# Reading an antibody interface, swap by swap

The target was a dinitrogenase iron-molybdenum cofactor biosynthesis domain-containing protein from Sphingomonadaceae.

Target sequence: MSHSALSRPEPSARTALLVTHSHEGTVLCPFFSKCDGLLIIDPDNGSREFRAREDDTPDAMCDLILKTGVHRLVLGFIGGPAAQKLRAAGIDIRLGSGALAVDELVIGFDDLPAAWAHPDGACADQ

Starting antibody Fv, numbered sequentially along each chain: VH: QVQLVQSGAEVRKPGASVKVSCKASGDINDELIISWVRQAPGQGLEWMGSIAPAYGETAYAQKFQGRVTITADESTSTAYMELSSLRSEDTAIYYCARKEVFSQILTSWGKGTLVTVSS VL: DIQMTQSPSTLSASIGDRVTITCRASEGIFGYLAWYQQKPGKAPKLLIYKASTLYSGAPSRFSGSGSGTDFTLTISSLQPDDFATYYCQQFRSQELTFGGGTKLEIK

All structures and outcomes here are a model's predictions, plausible but untested by experiment.

## The CDR3 loops and CDR-H1

Round 1 changed heavy-chain serine 103 to glutamate, and the design ranked better. In CDR-H3, Ser103 had made no lasting contact, while the longer Glu103 just reached target Ser97. So faint a touch hardly explains the gain, though new contacts from heavy-chain Val101 to target Phe31 and light-chain Ser93 to target Ala114 may have helped. This became the parent, the best design so far and the base for further swaps.

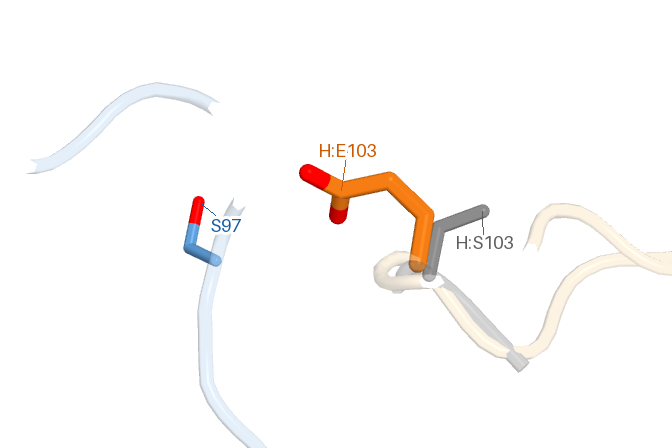
Heavy-chain serine 103 to glutamate beside target Ser97, with the old side chain gray, the new one orange and the target blue. Throughout, dashed lines are the polar contacts of just the one model drawn; the discussion ignores those that don't recur across predictions.

Round 2 paired heavy-chain glutamine 104 to leucine with light-chain arginine 92 to tyrosine, and underperformed in silico. Leu104 kept the contact with target Leu95. In CDR-L3, Tyr92 replaced a like-charge encounter with target Arg94 by a hydrogen bond, but lost one to the backbone of target Leu112. Heavy-chain contacts with target Lys34 and Trp116 also went. Neither swap could be blamed alone, and both were dropped.

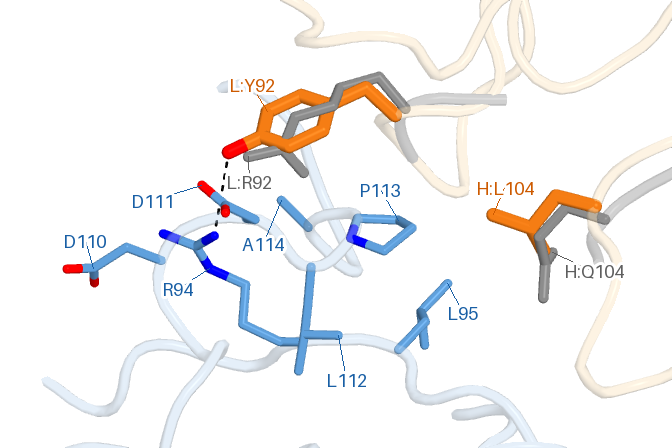
Light-chain arginine 92 to tyrosine and heavy-chain glutamine 104 to leucine near target Arg94, Leu95 and Leu112.

Round 3 changed heavy-chain glutamate 31 to leucine and isoleucine 33 to valine, a CDR-H1 pair predicted to weaken binding. Leu31 still lay against target Pro30 and Phe31 but could not keep the salt bridge to Lys34. The shorter Val33 no longer reached target Phe77. Either loss could have mattered.

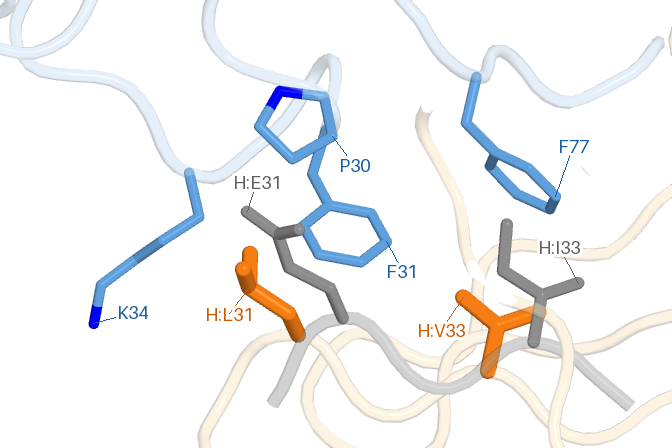
Heavy-chain glutamate 31 to leucine and isoleucine 33 to valine near target Pro30, Phe31, Lys34 and Phe77.

## CDR-H2 and the loops around the site

Round 4 combined heavy-chain threonine 58 to alanine with light-chain phenylalanine 30 to lysine, and outperformed the parent in silico. Thr58 had only grazed the target, whereas Ala58 made a backbone-to-backbone hydrogen bond with target Gly80. In CDR-L1, Phe30 had rested on target Asp111; Lys30 touched more lightly but brought a positive charge near target Asp110 and Asp111. Both swaps were carried forward, with the credit unresolved.

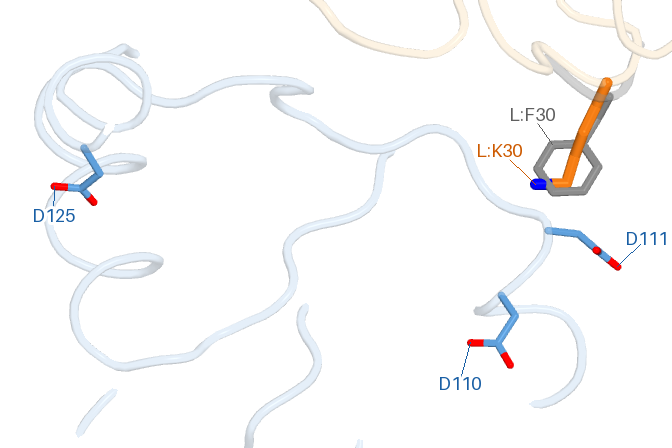
Light-chain phenylalanine 30 to lysine near target Asp110 and Asp111.

In round 5, heavy-chain tyrosine 55 to leucine and glutamate 57 to arginine ranked far worse. Tyr55 had nestled among target Phe31, Phe32, Pro58, Phe77 and Ile78 and hydrogen-bonded to the Gly79 backbone, while Glu57 had lain against target Pro58 and Pro81. The variant could not be placed reliably on the target, leaving no new contacts to interpret.

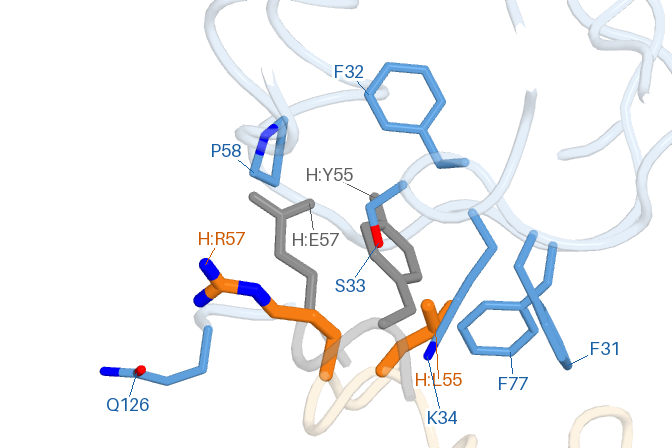
Heavy-chain tyrosine 55 to leucine and glutamate 57 to arginine with target Phe31, Phe32, Pro58 and Phe77.

Round 6, heavy-chain lysine 99 to leucine, left the ranking about level. Lys99, in CDR-H3, had only skimmed target Phe77, and Leu99 found no stable partner, so there was probably little to lose. The parent kept its lysine.

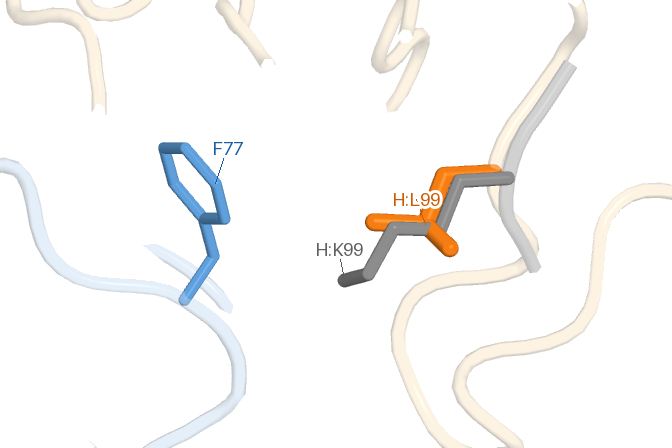
Heavy-chain lysine 99 to leucine beside target Phe77.

Round 7 took heavy-chain alanine 54 to isoleucine and glutamate 57 to glycine, and the variant was predicted to bind more weakly. Position 54 traded a backbone hydrogen bond to target Ser33 for contact with Lys34. Gly57 had no side chain to lay against target Pro58 and Pro81, and heavy-chain Tyr55 lost its bond to target Gly79. Together, the swaps may have unsettled CDR-H2.

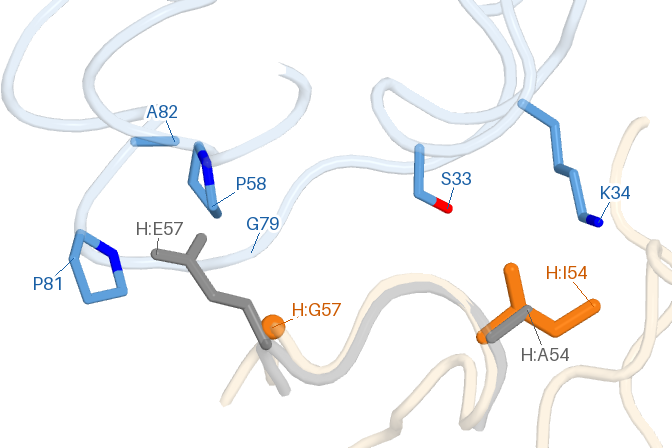
Heavy-chain alanine 54 to isoleucine and glutamate 57 to glycine near target Ser33, Lys34, Pro58 and Pro81.

## Side chains in CDR-H3, CDR-L3 and CDR-H1

Round 8 changed heavy-chain phenylalanine 102 to leucine and light-chain serine 93 to arginine, and ranked worse. The Phe102 ring had spread across target Leu28, Pro30, Gly76 and Gly96 through Gly98, of which leucine retained only Ser97. Arg93 touched target Trp116 as serine had. A flat ring plausibly suits this glycine-rich surface, although the pairing left that unproven.

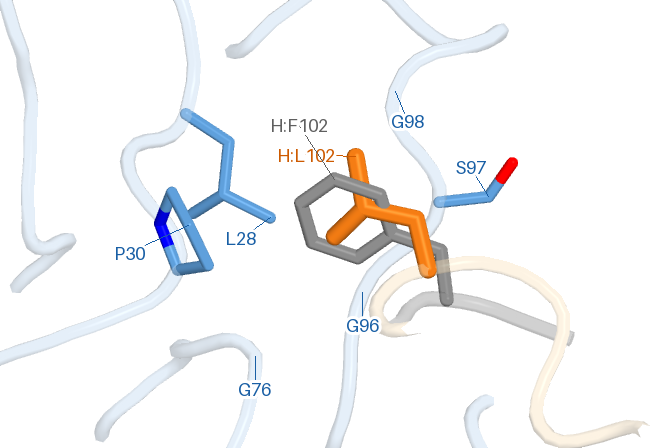
Heavy-chain phenylalanine 102 to leucine with target Leu28, Pro30, Gly76 and Gly96 through Gly98.

Round 9, heavy-chain leucine 32 to glycine, underperformed in silico. Both residues merely brushed target Phe31, but heavy-chain Ser50 lost touch with target Phe77, as did heavy-chain Phe102 with target Gly96. Leucine may support the shape of CDR-H1 in a way flexible glycine cannot.

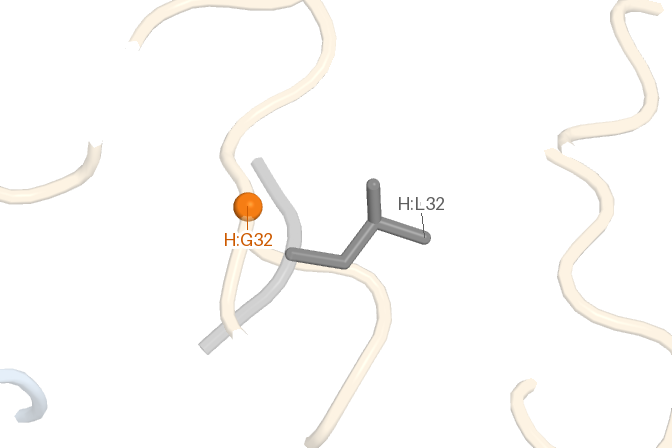
Heavy-chain leucine 32 to glycine, with no target residue close enough to draw.

Round 10 swapped light-chain glutamate 95 to aspartate, with essentially no change in predicted binding. The shorter acid preserved both the contact with target Trp116 and the hydrogen bond to the Ala117 backbone, so either length seemed to serve. The swap was not kept.

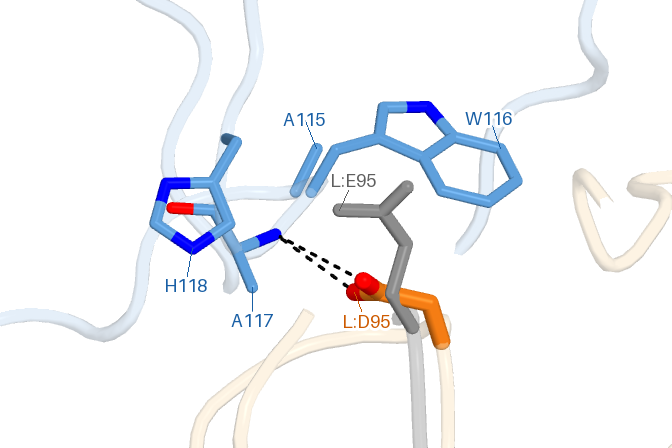
Light-chain glutamate 95 to aspartate near target Trp116 and Ala117.

In round 11, heavy-chain leucine 32 to lysine was predicted to weaken binding. Contact with target Phe31 stayed marginal, yet heavy-chain Glu31 and Ser50 came away from target Pro30 and Phe77, and heavy-chain Tyr55 lost its hydrogen bond. Alongside the glycine result, this suggested that the loop relies on hydrophobic bulk here.

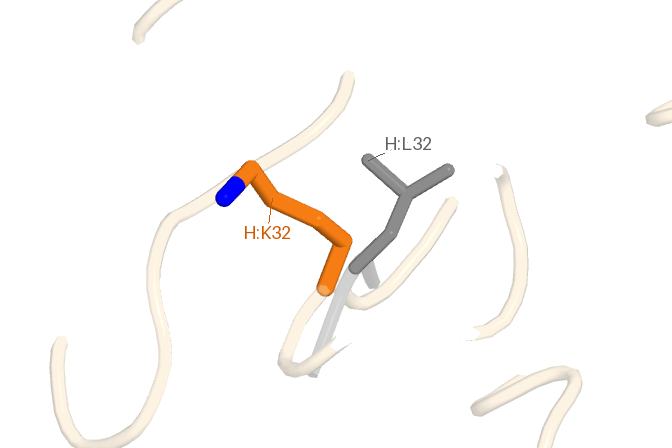
Heavy-chain leucine 32 to lysine, with no target residue near enough to show.

## Around target Gly79 and Leu95

Round 12 changed heavy-chain tyrosine 55 to methionine and ranked about the same. Met55 held on to target Phe31 and Phe32 but gave up the other contacts, including the Gly79 hydrogen bond. Hydrophobic contact with those rings may be the essential job here. Tyrosine stayed in the parent.

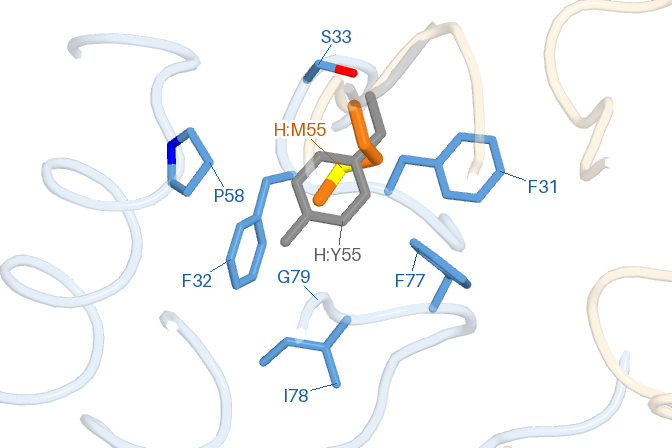
Heavy-chain tyrosine 55 to methionine among target Phe31, Phe32, Phe77 and Gly79.

Round 13 shortened heavy-chain glutamate 57 to aspartate, and the design ranked worse. Asp57 gained a hydrogen bond to the backbone of target Gly79 but left Pro58 and Pro81, while heavy-chain Tyr55 slipped off target Pro58 and Phe77. With the charge unchanged, reach was the likely difference.

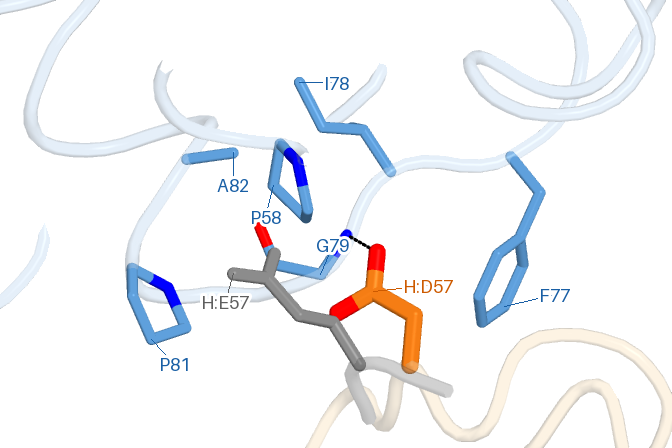
Heavy-chain glutamate 57 to aspartate near target Pro58, Gly79 and Pro81.

Round 14, heavy-chain glutamine 104 to threonine, roughly matched the parent in silico. Gln104 had leaned on target Leu95, which the shorter Thr104 scarcely reached, suggesting that this contact carried little weight. Glutamine was retained.

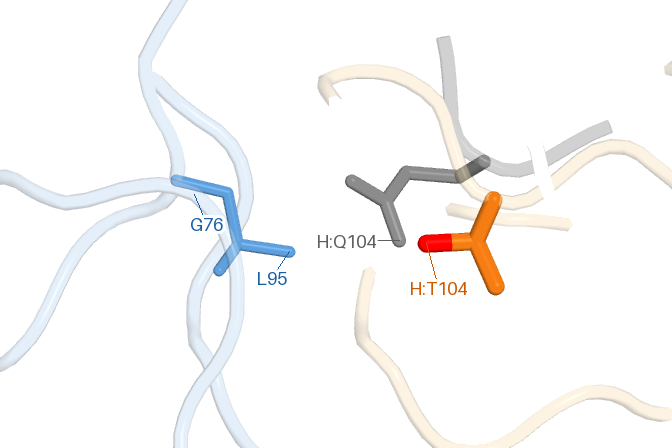
Heavy-chain glutamine 104 to threonine near target Gly76 and Leu95.

## Around target Pro30, Asp111 and Phe32

Round 15 changed heavy-chain glutamate 31 to lysine, and the design was predicted to bind more tightly. Both side chains rested against target Pro30, and the glutamate's salt bridge to target Lys34 had already gone in round 4, so reversing the charge did not cost that bridge. Light-chain Lys30 gained a hydrogen bond to the backbone of target Asp111, but other contacts were lost, leaving no clear explanation. This became the parent.

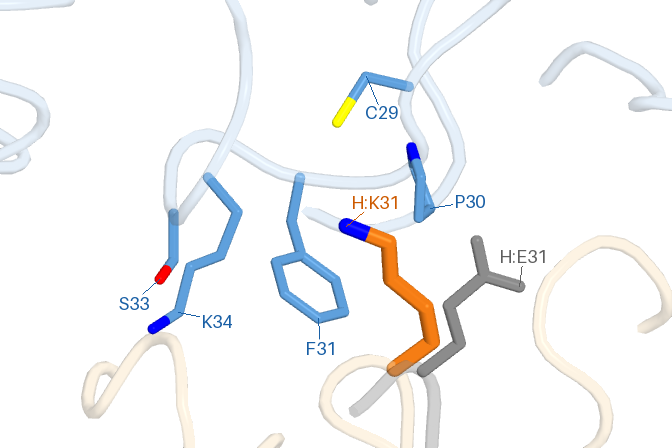
Heavy-chain glutamate 31 to lysine near target Pro30, Phe31 and Lys34.

In round 16, light-chain lysine 30 to isoleucine made no real difference to the ranking. Simple packing against target Asp111 replaced a salt bridge and a hydrogen bond, so the positive charge appeared dispensable. The parent stood.

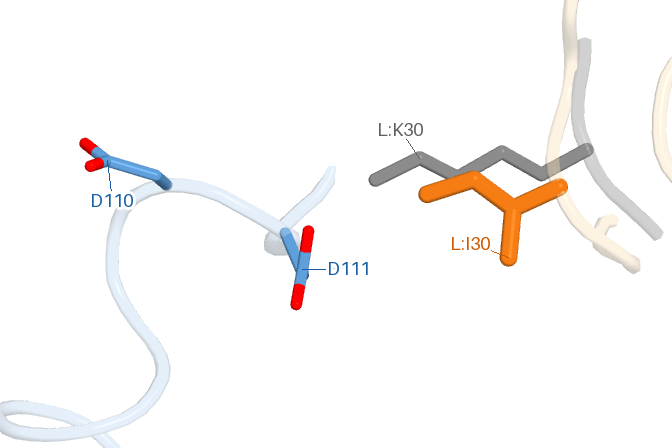
Light-chain lysine 30 to isoleucine beside target Asp110 and Asp111.

Round 17 swapped heavy-chain tyrosine 55 to histidine and underperformed in silico. His55 still touched target Phe31, Phe32 and Phe77 and added a hydrogen bond to Ser33, but lost Pro58, Ile78 and Gly79. Methionine had shed those contacts without penalty, so histidine's polarity among the phenylalanines seemed a likelier cause.

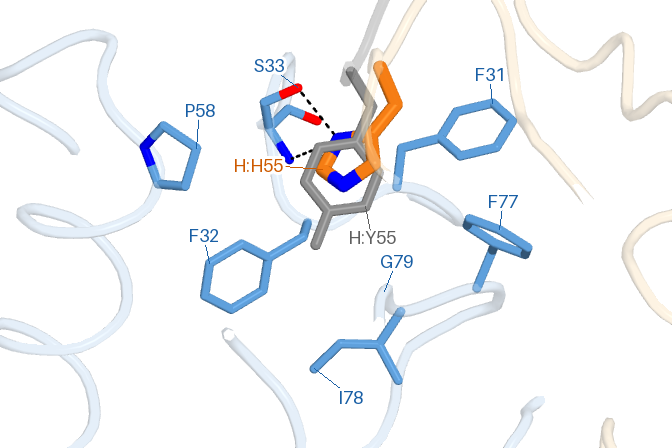
Heavy-chain tyrosine 55 to histidine near target Phe31, Phe32, Ser33 and Phe77.

## The whole interface

The best design came from round 15 and ranked far better than the start, with a confidently predicted interface. It carried heavy-chain Lys31, Ala58 and Glu103 and light-chain Lys30.

Its sequence: VH: QVQLVQSGAEVRKPGASVKVSCKASGDINDKLIISWVRQAPGQGLEWMGSIAPAYGEAAYAQKFQGRVTITADESTSTAYMELSSLRSEDTAIYYCARKEVFEQILTSWGKGTLVTVSS VL: DIQMTQSPSTLSASIGDRVTITCRASEGIKGYLAWYQQKPGKAPKLLIYKASTLYSGAPSRFSGSGSGTDFTLTISSLQPDDFATYYCQQFRSQELTFGGGTKLEIK

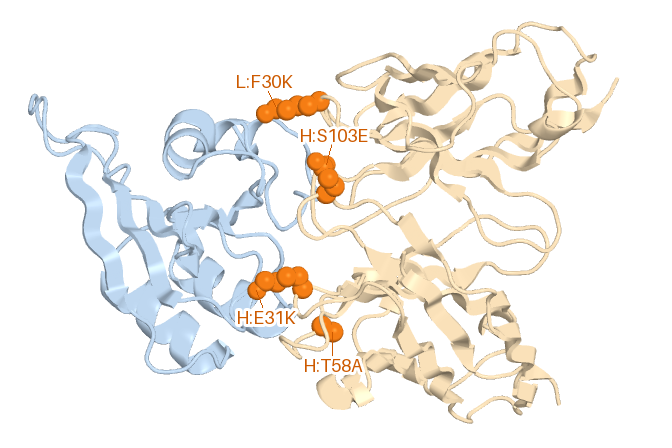
The final complex, with the target pale blue, the antibody pale orange and side chains that differ from the start as orange spheres.

The predictions favored a binder that covers target Phe31, Phe32 and Phe77 with largely nonpolar side chains: heavy-chain Ile33, Ala52 and either tyrosine or methionine at 55. Nearby, they preferred glutamate's reach at heavy-chain 57 and leucine as an apparent support at 32. Heavy-chain Phe102 covered the target's glycine-rich patch, though it and Ile33 were only tested in paired swaps. Light-chain residues 92 to 95 held target Leu112 through Ala117 by packing and hydrogen bonds to the backbone, with either acid acceptable at light-chain 95.

At the edges, the predictions favored heavy-chain Lys31 and Glu103 individually, and heavy-chain Ala58 together with light-chain Lys30. Heavy-chain 99 and 104 and light-chain 30 each tolerated a substitute. The predictions argued against histidine at heavy-chain 55, a shorter side chain at 57, and glycine or lysine at 32, and most strongly against Leu55 combined with Arg57.